The target was a YdeI/OmpD-associated family protein from Phenylobacterium sp.

Target sequence: MDTLFFPTPADFRRWLAEHHTSQTELSVGFWKVGSGKPSMTWPQSVDQALAHGWIDGVRHRIDEEAYRIRFTPRKASGIWSQVNLKRYVELDALGLIAPAGRAAYQAGKARSRQYSYEKPAEVFTAAELAQFQANAKAWAGF

Starting nanobody, numbered sequentially along the chain: QVQLQESGGGLVQAGGSLRLSCAASGSISSVPQMGWYRQAPGKQREFVAISARGFTIYAGSVKGRFTISRDNAKNTVYLQMNSLEPEDTAVYYCNVVRRNGLYWGQGTQVTVSA

A model of the two together, with the target as the first chain:
């Protein structure tokens, strides 16, 4: 599996837009902060993955200045962390979710309902969602 | 491991062109990513260009002026630099990404005079 470094999150977004349906995995390289080399950060990479229905895996060391993380499409049966659920909703409110990201979220939300939660995670009202759905211009700046 | 040797740097007037080369000690046909970085005195090393399989990335400041390419038969990656500006003055480093390591050349100086 080849490792690719992306200088910016926009570079990773372009790769995902072109390849997220045709590829089954990608090893993404990151230069550590102290290396003095430009790099997409790990939180930025997670945002791009969420937007396209992909998920990060376990971190692996390359050397003193770099590490890598394997990214894959989310499985429909996969469990979502609370952090990722909240982050997805934030990105969706900004209009930053692609169709594949929405499909992955809907599958995860349906699975969460099967567990009969005592207090549902309320994120948006219908009015709030309608307002954010009109905010398509935020996508251009992402 | 992999050894990288840059060449083709030098002194050029603004508006001129240079072609940098980076020769690798072994085959590059299986190398997924190769690139060029640069460092001006007193500044951090910055990204210039990356060539990956089916995917090329340029820094905004060089887009349209610089072209990265590679010749697998010669085990060499190139940076064609056109319309050079004094702000392009830097040491240019070749980078190769392999599955088991990251490799850097020693650098080649490019100086663009006004």
């Amino acid at each position: 599996m080849d490792t690719l470094f992306f200088p910016t999150p926009a570079d990773f977004r372009r790769w995902l837009a072109e390849h997220h349906t045709s590829q089954t995995e990608l090893s993404v390289g990151f230069w550590k902060v102290g290396s003095g080399k430009p790099s997409m950060t790990w939180p930025q990479s997670v945002d791009q993955a969420l937007a396209h229905g992909w998920i990060d895996g376990v971190r692996h060391r390359i050397d003193e200045e770099a590490y890598r993380i394997r990214f894959t499409p989310r499985k429909a049966s996969g469990i979502w962390s609370q952090v990722n659920l909240k982050r997805y909703v934030e990105l969706d409110a900004l209009g930053l979710i692609a169709p594949a990201g929405r499909a992955a979220y809907q599958a995860g939300k349906a699975r969460s309902r099967q567990y009969s939660y005592e207090k549902p995670a309320e994120v948006f009202t219908a009015a709030e969602l309608a307002q954010f759905q009109a905010n398509a211009k935020a996508w251009a700046g992402f | 491991q992999v050894q990288l040797q840059e060449s083709g740097g030098g002194l050029v007037q603004a508006g001129g062109s240079l072609r940098l080369s980076c020769a690798a000690s072994g085959s590059i046909s299986s190398v997924p990513q190769m690139g060029w970085y640069r460092q001006a005195p007193g500044k951090q090393r910055e990204f210039v260009a990356i060539s990956a399989r089916g995917f090329t990335i340029y820094a905004g400041s060089v887009k349209g002026r610089f072209t990265i390419s590679r010749d697998n038969a010669k085990n060499t990656v190139y940076l064609q630099m056109n319309s050079l500006e004094p702000e392009d003055t830097a040491v240019y480093y070749c980078n190769v990404v392999r599955r088991n390591g990251l490799y850097w050349g020693q650098g080649t100086q490019v100086t663009v005079s006004a």

All structures and binding effects described here were inferred by computation, not observed in experiments.

## Candidate 1

Q33Y with V97W ranked worse than the starting design, which remained the baseline. The binder's Gln33, in CDR1, had packed against target Leu4 and Phe5 and hydrogen-bonded to the Phe5 backbone. Val97, in CDR3, had also rested on Phe5. Two large aromatic rings may have crowded this spot, but the candidate could not be placed reliably on the target.

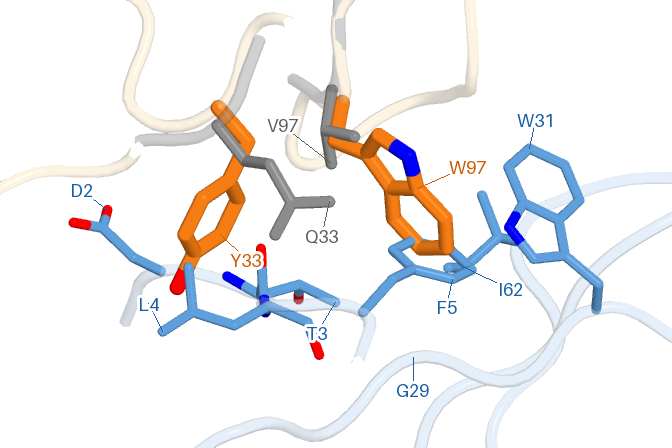
V97W and Q33Y overlaid on the earlier pose near target Leu4, Phe5 and Trp31, with old side chains gray, new ones orange and target residues blue. Each close-up shows one of several predicted models, with close polar atoms joined by dashes; only those that persist from model to model count as bonds in the text.

## Candidate 2

The pair Q33R and L102N was predicted to be damaging. Arginine replaced the hydrogen-bonding glutamine, while a polar amide replaced a CDR3 leucine that had lain against target Phe5, Trp31, Ile62 and Asp63. Asparagine probably suited this largely hydrophobic patch poorly, though no dependable pose emerged and either mutation could have been responsible.

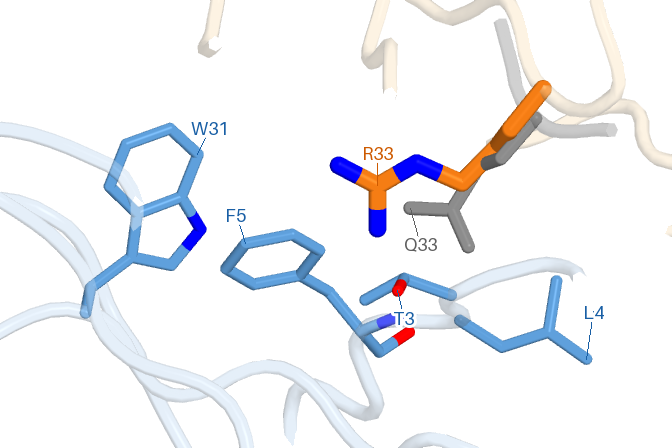
Q33R superimposed on the earlier pose beside target Leu4, Phe5 and Trp31.

## Candidate 3

Combining P32L and R53Y gave a worse ranking. Both binder positions had faced target Asp2: Pro32 packed against it, and Arg53 in CDR2 formed a salt bridge. Neither replacement offered a complementary charge, but the binding mode became too uncertain to identify a cause.

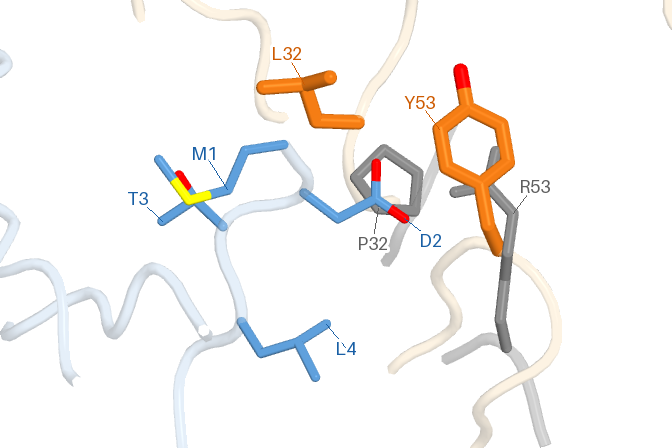
P32L and R53Y near target Asp2, Thr3 and Leu4.

## Candidate 4

P32N together with L102V was predicted to be advantageous and became the baseline. The binder's Asn32 kept proline's packing on target Asp2 and added a hydrogen bond, a natural pairing of amide and carboxylate. The shorter Val102 retained target Phe5 and Trp31, gave up Ile62, and exchanged packing on Asp63 for a backbone hydrogen bond. Framework Arg45 also lost its proximity to the like-charged target Lys37. This comparison alone could not divide the credit.

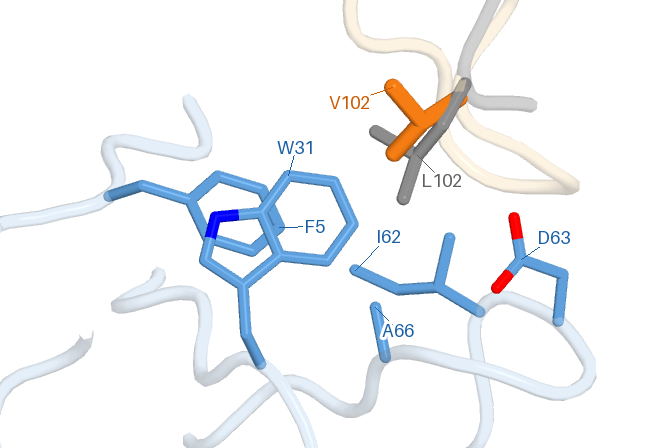
L102V among target Phe5, Trp31, Ile62 and Asp63.

## Candidate 5

V97D and R98Q, both in CDR3, ranked far below the baseline. Val97 had packed on target Thr3 and Phe5, whereas Arg98 only grazed Ile62. No reliable pose was found. Forcing a carboxylate against the Phe5 ring was a plausible cost, although it was not tested alone.

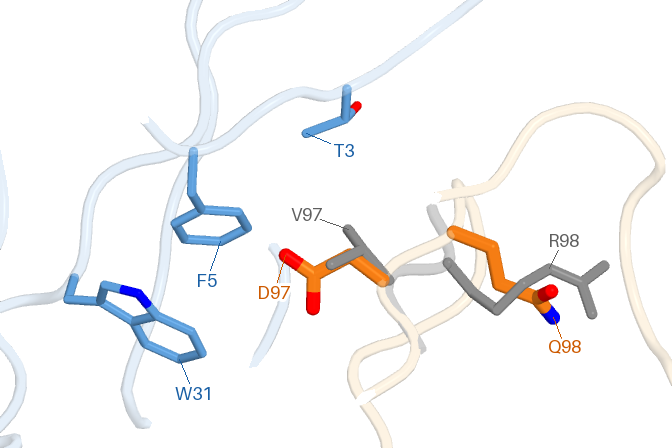
V97D and R98Q overlaid on the earlier pose near target Thr3, Phe5 and Trp31.

## Candidate 6

N32L plus N100H was predicted to be strongly deleterious. Leucine could not reproduce the side-chain hydrogen bond from Asn32 to target Asp2, while Asn100 in CDR3 had merely brushed target Ile62. That made position 32 the likelier culprit, but the model settled on no convincing arrangement.

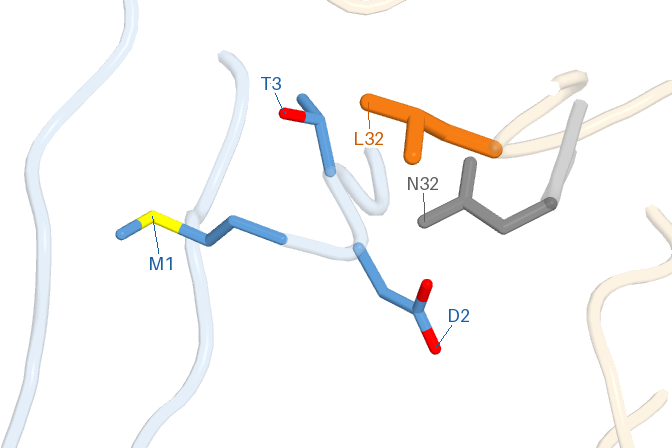
N32L superimposed on the earlier pose beside target Met1, Asp2 and Thr3.

## Candidate 7

The single mutation R53N ranked better and was carried forward. In the baseline, the binder's Arg53 had already lost its salt bridge and made only glancing contact with target Asp2. Asn53 made no consistent contact, and packing on Asp2 passed from the binder's Asn32 to Val31. Removing a long, underused side chain may have let the loops settle, but the contacts did not clearly explain the gain.

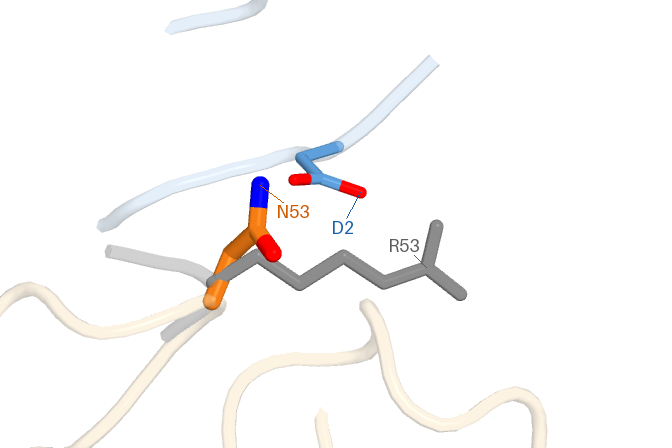
R53N near target Asp2.

## Candidate 8

With Q33T and R99N, the ranking fell far below the new baseline. The shorter Thr33 lost glutamine's packing on target Leu4 and Phe5 and its hydrogen bond, only skimming Asp2 and Thr3. In CDR3, Asn99 kept arginine's packing on target Arg68 without the like charge. The pose shifted, however, and binder Val31, Ile50 and Phe55 lost contacts with target Asp2, Pro7 and Phe6, respectively. Losing the glutamine anchor probably outweighed any electrostatic relief.

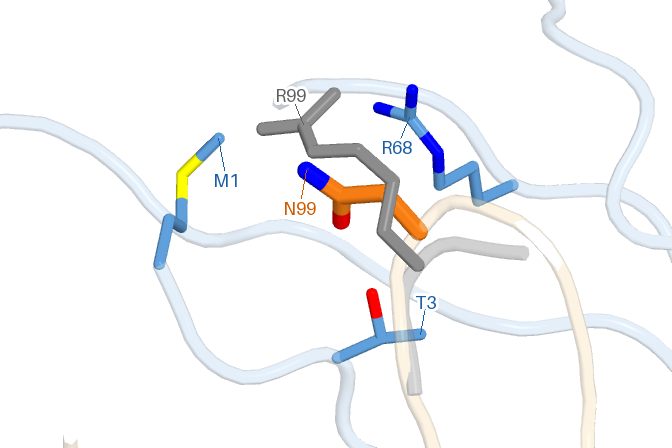
R99N beside target Met1, Thr3 and Arg68.

## Candidate 9

F55Y and I57L, both in CDR2, were predicted to be very damaging. Phe55 had packed against target Phe6 and the helical residues Arg14, Trp15 and His19, and Ile57 against Phe6, Pro7 and Asp11. An added hydroxyl or altered branching might have disturbed the fit, but without a trustworthy pose the large effect of these conservative mutations remained unexplained.

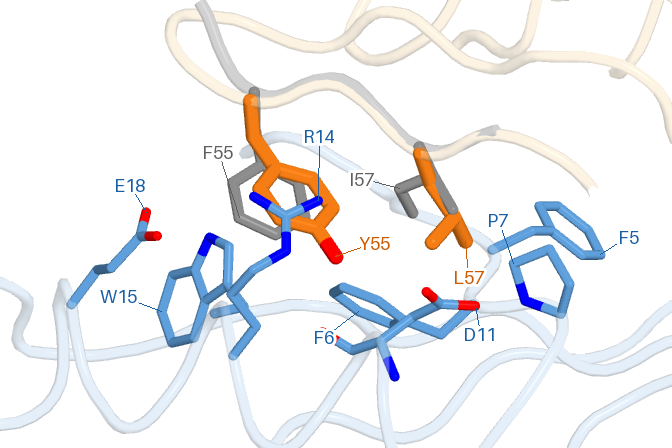
F55Y and I57L overlaid on the earlier pose near target Phe6, Pro7, Arg14 and Trp15.

## Candidate 10

On its own, V102A ranked far worse. Alanine preserved the contact with target Trp31 and the backbone hydrogen bond to Asp63, but no longer reached Phe5. The binder's Arg45 again approached target Lys37, and packing on Asp2 moved back from Val31 to Asn32. A methyl group appeared too small to fill the space beside the two aromatic rings.

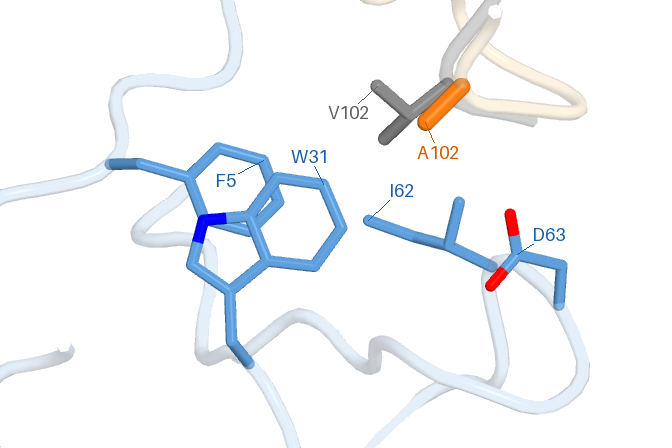
V102A facing target Phe5, Trp31, Ile62 and Asp63.

## Candidate 11

The prediction for V31H with F55H was deleterious. In CDR1, His31 packed on target Asp2 as valine had. His55, however, made only faint contact with target Phe6 and Trp15. The binder's Ala52 also left target Leu4, and Thr56 lost its backbone hydrogen bond to Arg14. The smaller, more polar ring probably covered this hydrophobic surface less well.

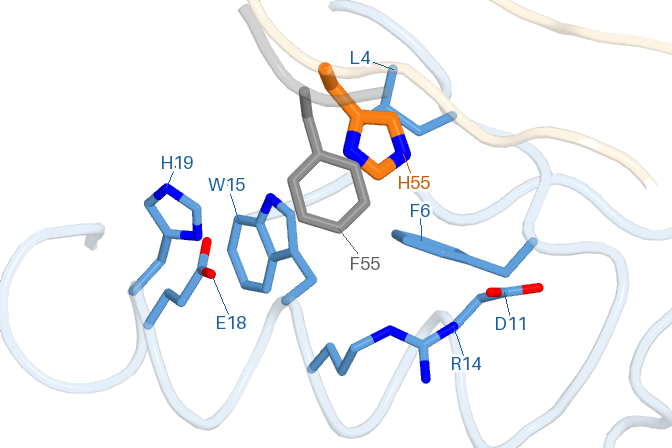
F55H near target Phe6, Arg14, Trp15 and His19.

## Candidate 12

I57P was predicted to be neutral and was not adopted. Proline kept target Pro7 but released Phe6 and Asp11. The binder's Phe55 traded target Arg14 for Asp11, and Arg99 gained backbone hydrogen bonds to Thr3 and Arg68, while binder Val31 and Ala52 lost their packing. These gains and losses apparently balanced.

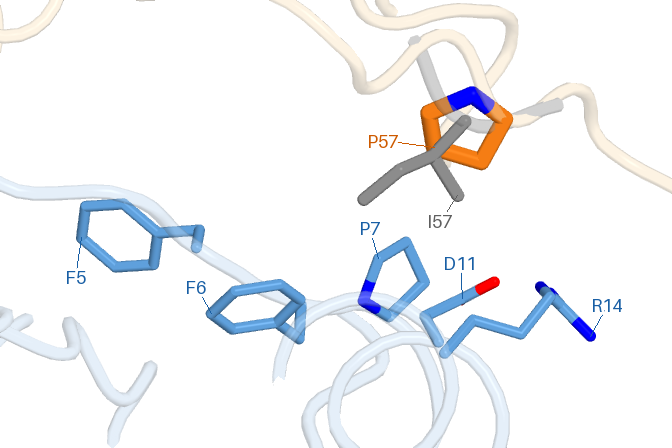
I57P beside target Phe6, Pro7 and Asp11.

## Candidate 13

Restoring the original leucine through V102L was predicted to be highly deleterious. Leu102 touched target Phe5, Trp31, Ile62 and Asp63 but lacked valine's backbone hydrogen bond to Asp63, and binder Asn32 took over packing on Asp2 from Val31. Touching more residues did not mean fitting better. Together with the alanine result, this suggested a site sized for valine.

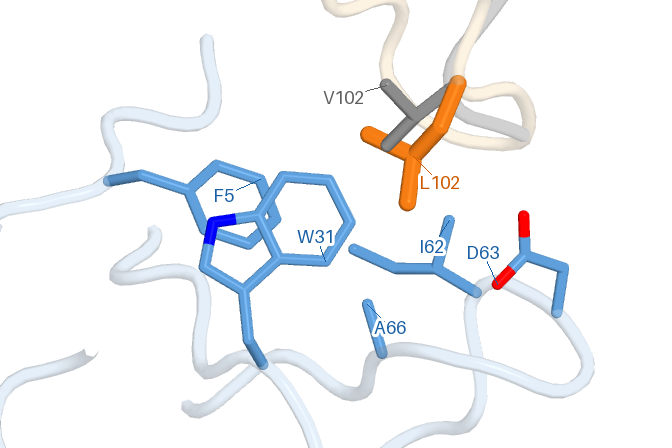
V102L among target Phe5, Trp31, Ile62 and Asp63.

## Candidate 14

Q33R paired with A52V ranked far worse. Both binder positions had packed against target Leu4, with Gln33 also holding Phe5. Enlarging both may have left too little room for this target loop, though the candidate's placement was too uncertain to show it.

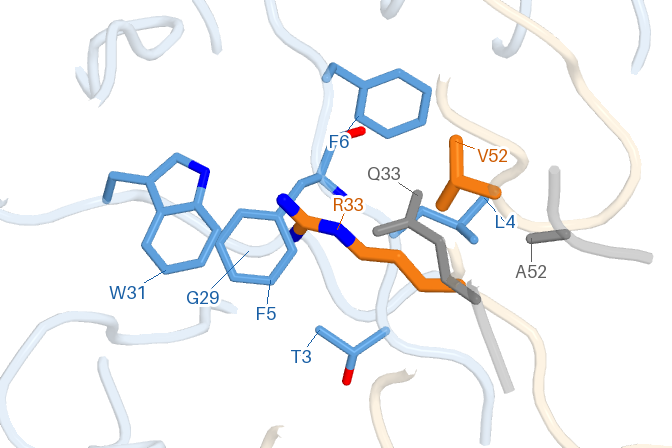
Q33R and A52V superimposed on the earlier pose near target Leu4, Phe5 and Phe6.

## Candidate 15

I57M with R98E was predicted to be beneficial and became the baseline. The flexible Met57 kept target Phe6 and Asp11 but left Pro7, and Glu98 lost arginine's marginal contact with Ile62. The binder's Asn32 replaced Val31 in packing on target Asp2 and gained a hydrogen bond to the Thr3 backbone, while framework Tyr37 packed on Pro38. Binder Arg99 no longer lay near the like-charged target Arg68, although Val102 lost its hydrogen bond to Asp63. Better CDR2 packing or a less positive CDR3 could each have contributed.

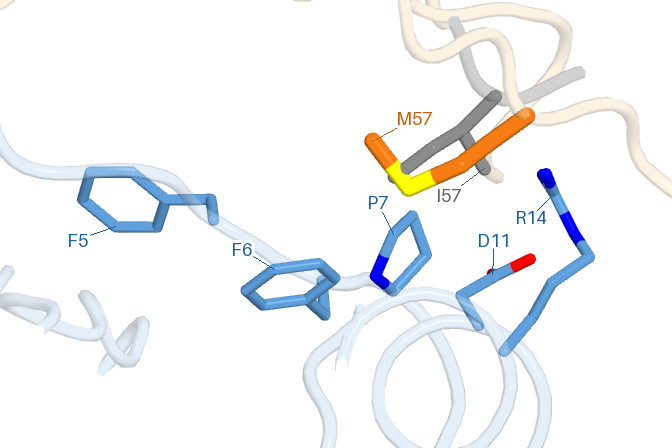
I57M near target Phe6, Pro7 and Asp11.

## Candidate 16

F55I and G101R were predicted to be tolerated, ranking about level with the baseline, which was retained. Ile55 kept target Phe6, Arg14 and Trp15 but lost Glu18 and His19. Position 101, in CDR3, made no lasting contact as either residue. Binder Gly54 gained a backbone hydrogen bond to target His19, Met57 reached Pro7 and Arg45 packed on Lys37, while Ala52 left Leu4. Hydrophobic bulk at position 55 thus seemed more important than aromaticity.

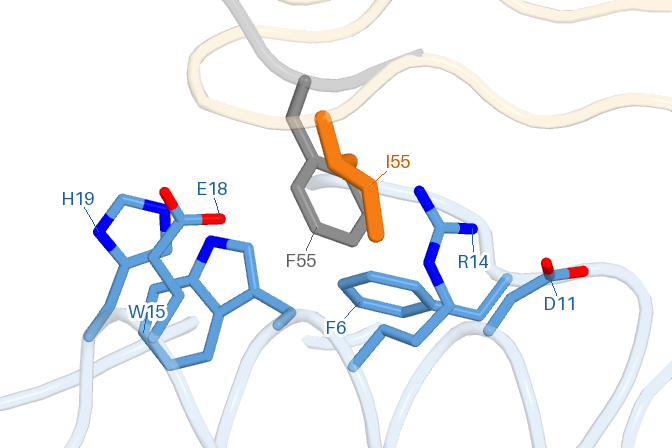
F55I beside target Phe6, Arg14, Trp15 and His19.

## The resulting design

Candidate 15 was the best overall, carrying P32N, R53N, I57M, R98E and L102V. It ranked far better than the start, and its interface was predicted with confidence.

Final sequence: QVQLQESGGGLVQAGGSLRLSCAASGSISSVNQMGWYRQAPGKQREFVAISANGFTMYAGSVKGRFTISRDNAKNTVYLQMNSLEPEDTAVYYCNVVERNGVYWGQGTQVTVSA

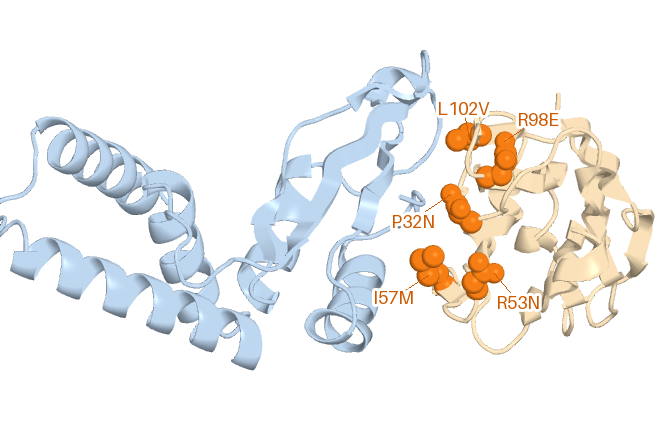
The whole final complex, with the target pale blue, the binder pale orange and side chains differing from the start as orange spheres.

The predictions favored a binder that gripped the target's N-terminal loop, from Asp2 to Pro7. Binder Asn32 and Gln33 supplied amides for hydrogen bonds to its backbone, and Arg99 formed a salt bridge with Asp2. Compact valines at 97 and 102 covered target Phe5, with Val102 and framework Trp104 meeting Trp31. Binder Phe47 and Ile50 rested on Pro7, and Ala52 on Leu4.

Against target Phe6 and the neighboring helix, the models favored a sizeable hydrophobe at binder position 55, either phenylalanine or isoleucine. Position 57 was more permissive, with methionine in the best design, and position 53 did better as asparagine than as arginine.

The clearest things to avoid were alanine and leucine at 102, each predicted to be very damaging alone. With evidence only from paired mutations, the predictions also disfavored replacing Gln33, leucine at 32, bulk or charge at 97, and histidine or tyrosine at 55.